Antibody mutations against the NrdR ATP-cone domain

The target is the ATP-cone domain of the transcriptional repressor NrdR from Streptococcus pneumoniae.

Target sequence: LVVVKKDGTREQFSRDKIFNGIIRSAQKRPVSSDEINMVVNRIEQKLRGRNENEIQSEDIGSLVMEELAELDEITYVRFASVYRSFKDVSE

Starting antibody Fv, numbered sequentially along each chain: VH: QVQLVQSGAEVKKPGASVKVSCKASGYTFTKHFMHWVRQAPGQGLEWVGWIFPRKDSAFYAQKFRGRVTMTRDTSISTAYMELSRLRSDDTAVYYCARDLIIGNIPPHALDPWGRGTLVTVSS VL: QAVLTQPPSVSGAPGQRVTISCTGSSSFSGDGNGVHWYQQLPGTAPKLLIYENDERPSGVPDRFSGSKSGTSASLAITGLQAEDEADYYCQSLDISTLTFVFGGGTQLTVL

All structures and outcomes here are computed predictions, and none has been tested by experiment.

The starting antibody is the first baseline. In CDR-H3, VH Ile101 grazes target Tyr76 and VH Pro107 grazes target Arg84. After VH I101V + VH P107I, how well does the antibody bind?

Prediction: Probably better than before, and this mutant becomes the baseline. VH Val101 has no lasting contact and VH Ile107 still only grazes the target. However, VH Phe52 now packs against target Tyr76, and VH Asn104 hydrogen-bonds to target Ser62. The loop may settle more favorably, though neither mutation can be credited alone.

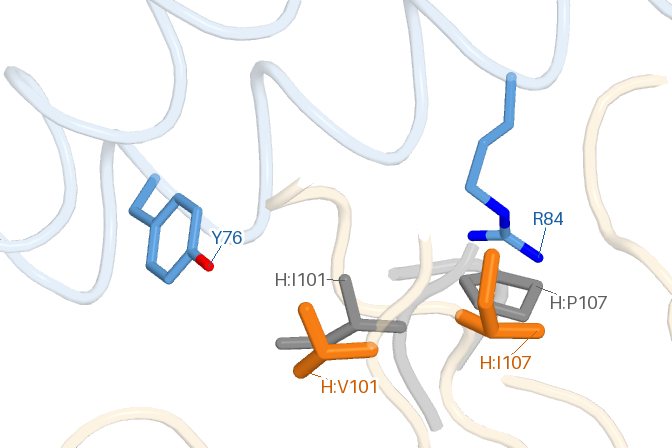
VH I101V + VH P107I near target Tyr76 and Arg84, with old side chains gray, new ones orange and target residues blue. These views use one predicted model apiece and draw its polar contacts as dashes; the text follows the consensus of the predictions, so the two can differ.

VH Gly103 in CDR-H3 brushes target Ser62, while VL Ile95 in CDR-L3 rests against target Arg78 and Ser81. Would VH G103N + VL I95L make binding worse or better?

Prediction: Worse, so the baseline stays. VH Asn103 adds no contact. VL Leu95 keeps target Arg78 but loses Ser81, and VL Leu98 leaves target Ile74. Leucine's different branching may disturb this packing, or the loss of glycine's flexibility may matter.

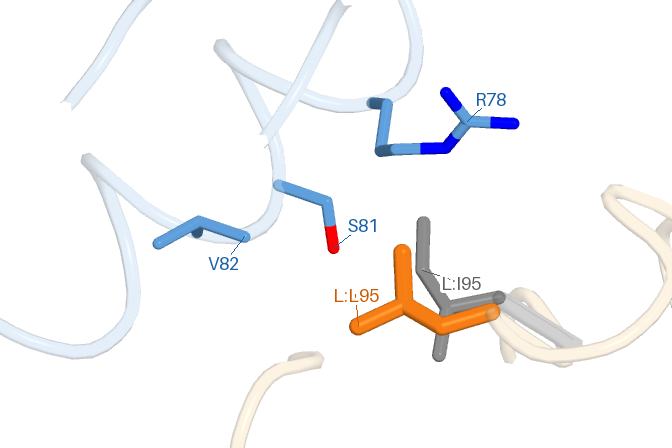
VL I95L with target Arg78, Ser81 and Val82.

VH Pro106 sits against target Tyr76 and Ala80. VH Ile107 and, in CDR-L1, VL Gly34 skim target Arg84, while VL Gly32 skims target Ser81 and Ser85. What is the verdict on VH P106W + VH I107Y + VL G32H + VL G34K: tighter, looser or the same?

Prediction: Far looser, and the mutant is dropped. It cannot be placed reliably on the target, so its contacts offer no explanation. Bulky replacements for proline and glycine plausibly crowd or reshape the loops.

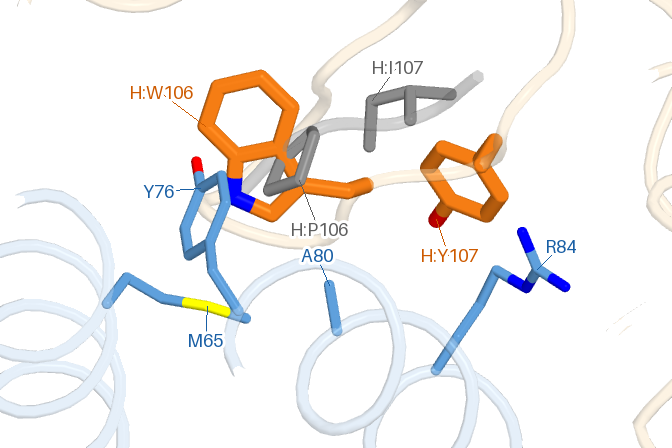
VH P106W + VH I107Y with target Met65, Tyr76, Ala80 and Arg84.

In CDR-H2, VH Trp50 lies against target Glu73 and Ile74, and VH Ser57 touches and hydrogen-bonds to that same glutamate. How well does the antibody bind after VH W50V + VH S57N?

Prediction: Probably less well than the baseline, which is kept. VH Asn57 preserves serine's contacts, but VH Val50 has no stable hold on the target. Losing the broad indole surface is the likelier cause, even though VH Phe59 picks up contact with target Glu73 and Ile74.

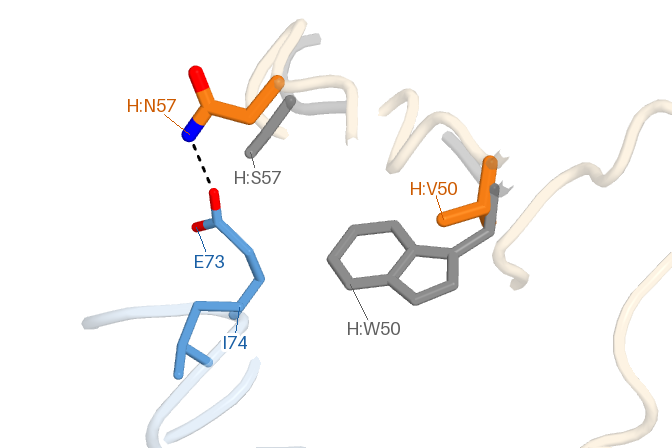
VH W50V + VH S57N with target Glu73 and Ile74.

VH Lys55 in CDR-H2 hydrogen-bonds to the backbone of target Glu70, and VL Ile95 contacts target Arg78 and Ser81. Would VH K55H + VL I95Y weaken binding or improve it?

Prediction: Neither, so the baseline stands. VH His55 bonds to the backbone of target Ala69 and Glu70. VL Tyr95 packs against target Val77 and Ser81 and hydrogen-bonds to Arg84. These gains may be offset as VH Trp50 trades target Glu73 and Ile74 for Val77.

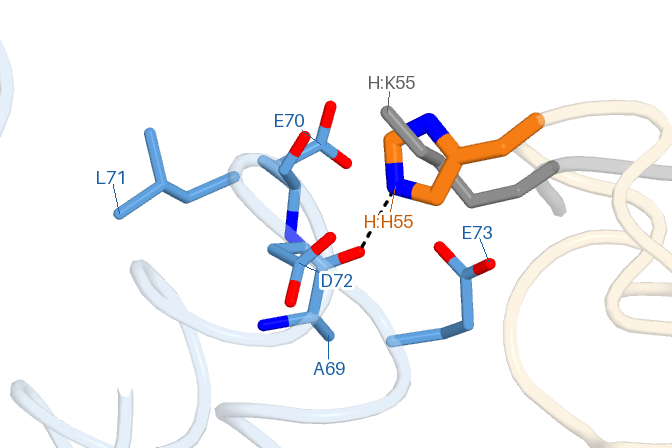
VH K55H with target Ala69, Glu70 and Glu73.

VH Arg54 in CDR-H2 touches target Ala69 and forms a salt bridge with Glu70. VL Leu98 in CDR-L3 packs against target Ile74 and Arg78. Is binding tighter, looser or the same with VH R54I + VL L98D?

Prediction: About the same, and neither mutation is kept. VH Ile54 loses steady contact, but VL Asp98 forms a salt bridge with target Arg78, as does VH Lys55 with target Glu73. The new charge pairs may compensate for what is lost.

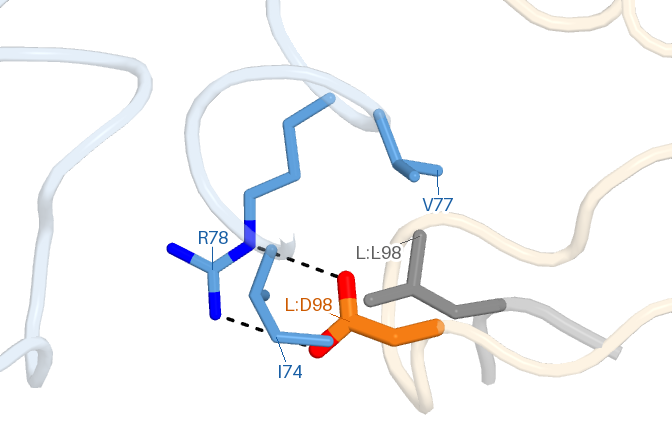
VL L98D with target Ile74, Val77 and Arg78.

VH Ile107 lightly touches target Arg84, and VL Gly32 just reaches target Ser81 and Ser85. After VH I107R + VL G32D, how well does the antibody bind?

Prediction: Probably slightly less well, leaving the baseline unchanged. VL Asp32 meets target Val82 and bonds through its backbone to target Ser81. VH Arg107 only grazes target Arg84, which loses its salt bridge to VL Glu52 and its packing with VH Ile105. Another positive charge nearby may unsettle that arginine.

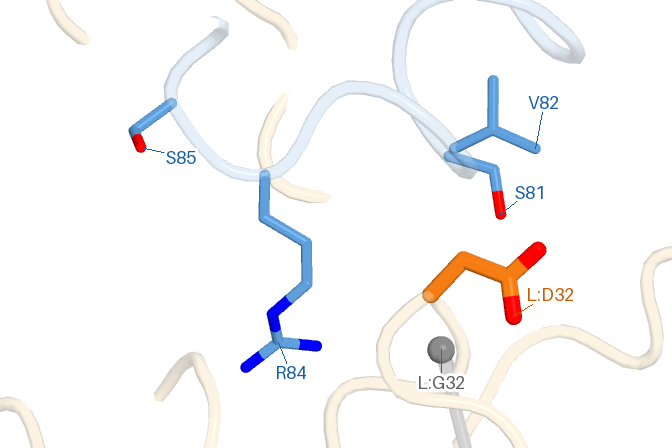
VL G32D with target Ser81, Val82, Arg84 and Ser85.

VH Pro106 nestles against target Tyr76 and Ala80, whereas VL Asp31 in CDR-L1 has no persistent contact. Would VH P106N + VL D31G make binding worse or better?

Prediction: Far worse, and the mutant is discarded. VH Asn106 touches and hydrogen-bonds to target Tyr76 but loses Ala80, while VL Gly31 brushes target Ser85 and Phe86. VH Phe52 also loses target Glu73 and Tyr76. New hydrogen bonds apparently cannot replace proline's rigid, nonpolar ring, although the added glycine may contribute too.

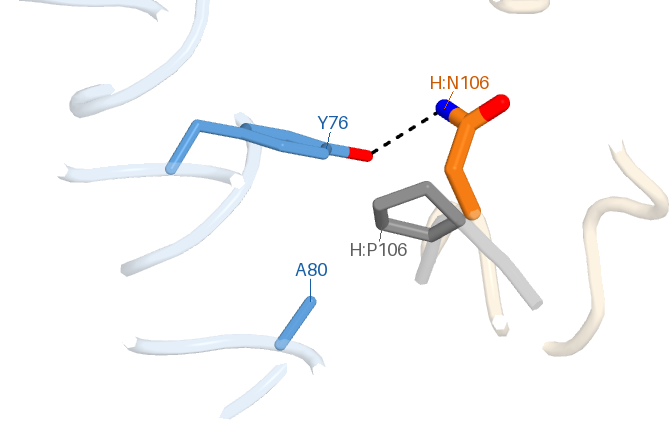
VH P106N with target Tyr76 and Ala80.

VH Phe33 in CDR-H1 packs against target Glu73, Tyr76 and Val77. VH Arg54 and VH Lys55 engage target Glu70, and VH Pro106 meets target Tyr76 and Ala80. What is the verdict on VH F33W + VH R54H + VH K55M + VH P106I: tighter, looser or the same?

Prediction: Far looser, so the baseline remains. No trustworthy binding arrangement emerges. Removing positive charges beside an acidic patch and replacing the proline are both plausible causes, but the mutations cannot be separated.

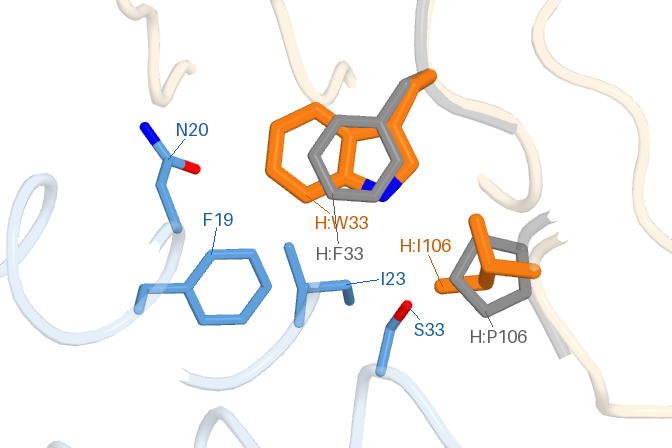
VH F33W + VH P106I with target Phe19, Asn20, Ile23 and Ser33, the baseline overlaid on the mutant's pose.

VH Trp50 contacts target Glu73 and Ile74, and VH Lys55 bonds to the backbone of target Glu70. VH Asn104 hydrogen-bonds to target Ser62 and Tyr76, and VH Ile107 skims target Arg84. How well does the antibody bind after VH W50K + VH K55E + VH N104Q + VH I107W?

Prediction: Probably far less well, and nothing is carried forward. The modelled complex is too uncertain to assign contacts. Losing the aromatic surface at VH position 50 and placing an acid near target glutamates could both hurt.

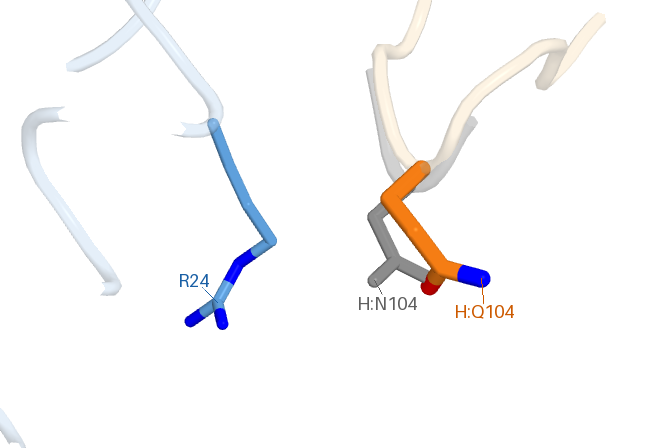
VH N104Q with target Arg24, the baseline overlaid on the mutant's pose.

VH His108 in CDR-H3 rests on target Val77, while VL Asp31 has no regular partner on the target. Would VH H108Q + VL D31P make binding worse or better?

Prediction: Slightly better, and this mutant becomes the baseline. VH Gln108 hydrogen-bonds to target Arg84 and the backbone of target Val77, and VL Pro31 packs against target Phe86. Either the flexible amide or the new nonpolar contact could help, though VL Ile95 eases away from target Ser81.

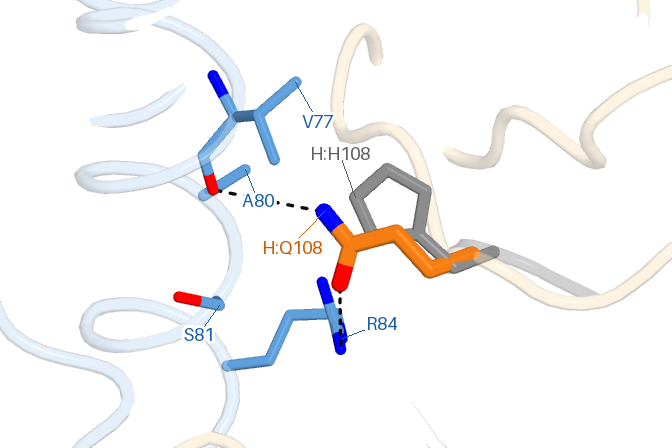
VH H108Q with target Val77, Ala80, Ser81 and Arg84.

In this baseline, VH Gly103 brushes target Ser62 and VL Ile95 only skims target Ser81. Does VH G103N + VL I95L now give tighter, looser or the same binding?

Prediction: About the same, and the pair is not adopted. VH Asn103 has no stable contact, and VL Leu95 skims target Ser81 as isoleucine does. The earlier penalty may vanish because VL position 95 now has little packing to lose.

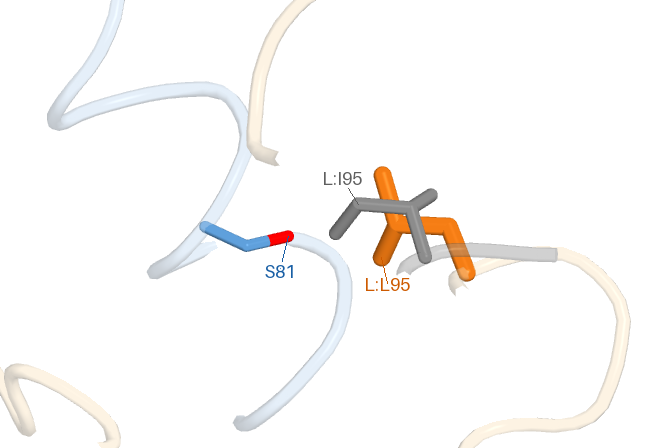
VL I95L with target Ser81.

Neither VL Gly34 nor VL Val35 in CDR-L1 consistently touches the target in this baseline. After VL G34V + VL V35A, how well does the antibody bind?

Prediction: Probably about as well as before, so the baseline holds. VL Val34 just reaches target Arg84, and VL Ala35 has no steady contact. These positions seem too peripheral for this pair to matter much.

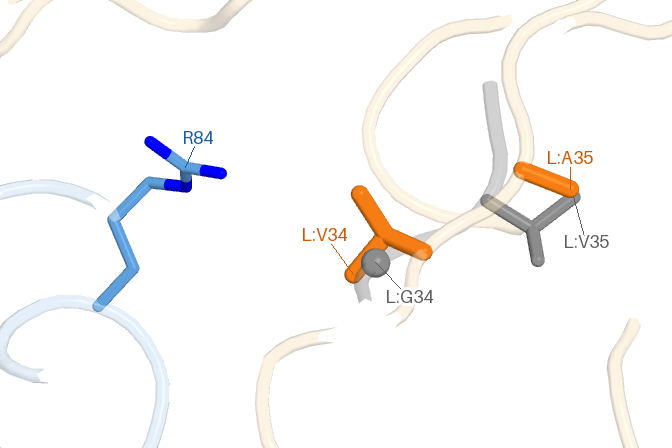
VL G34V + VL V35A with target Arg84.

VH Phe33 lies against target Glu73, Tyr76 and Val77. VH Asp99 and VH Val101 in CDR-H3 lack lasting target contacts, as does VL Gly34. Would VH F33L + VH D99E + VH V101I + VL G34V make binding worse or better?

Prediction: Better, and this mutant becomes the baseline. VH Leu33, the restored VH Ile101 and VL Val34 merely graze target Val77, Tyr76 and Arg84, respectively, and VH Glu99 has no steady contact. VH Trp50 gains target Val77, and VH Asn104 regains a hydrogen bond to the backbone of target Ser62. The mutated residues' own contacts do not explain the gain, which may be indirect.

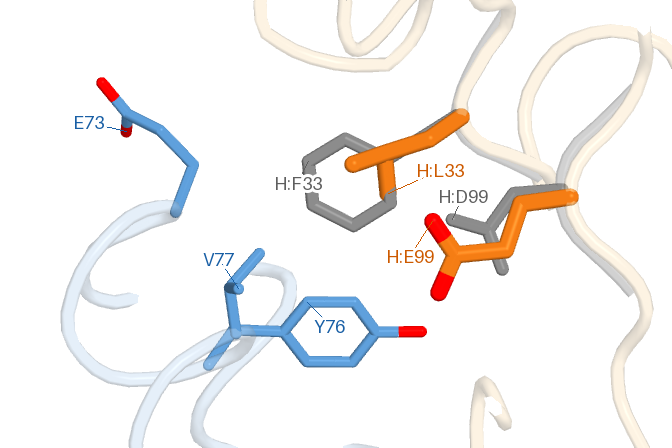
VH F33L + VH D99E with target Glu73, Tyr76 and Val77.

This mutant is the best design overall and is predicted to bind far better than the start. Its net mutations are VH F33L + VH D99E + VH P107I + VH H108Q + VL D31P + VL G34V.

Final sequence: VH: QVQLVQSGAEVKKPGASVKVSCKASGYTFTKHLMHWVRQAPGQGLEWVGWIFPRKDSAFYAQKFRGRVTMTRDTSISTAYMELSRLRSDDTAVYYCARELIIGNIPIQALDPWGRGTLVTVSS VL: QAVLTQPPSVSGAPGQRVTISCTGSSSFSGPGNVVHWYQQLPGTAPKLLIYENDERPSGVPDRFSGSKSGTSASLAITGLQAEDEADYYCQSLDISTLTFVFGGGTQLTVL

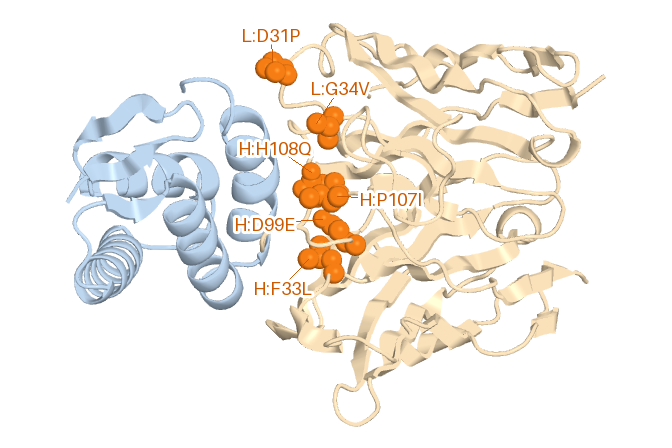
The whole final complex, with the target pale blue, the antibody pale orange and side chains that differ from the start as orange spheres.

The predictions favor a binder that covers the target's helical face with aromatic and nonpolar side chains. VH Trp50, Phe52 and Phe59 together cover target Ala69, Glu73, Ile74, Tyr76 and Val77, while VH Ile105 and Pro106 cover target Met65, Tyr76 and Ala80. VH position 33 need not be aromatic, at least alongside its companion mutations.

Around this core, they favor matched polar partners: VH Asn104 for target Ser62, VH Ser57 for target Glu73, basic VH Arg54 and Lys55 for target Glu70, and acidic VL Glu52 for target Arg84. VH Gln108 ends up packed against target Ser81, and VL Leu98 against target Arg78. Some exchange of salt bridges appears tolerable.

They disfavor replacing VH Pro106 or VH Trp50, loading the loops with bulky side chains and, more mildly, adding positive charge beside target Arg84. Each of these cautions is inferred from mutations made in combination.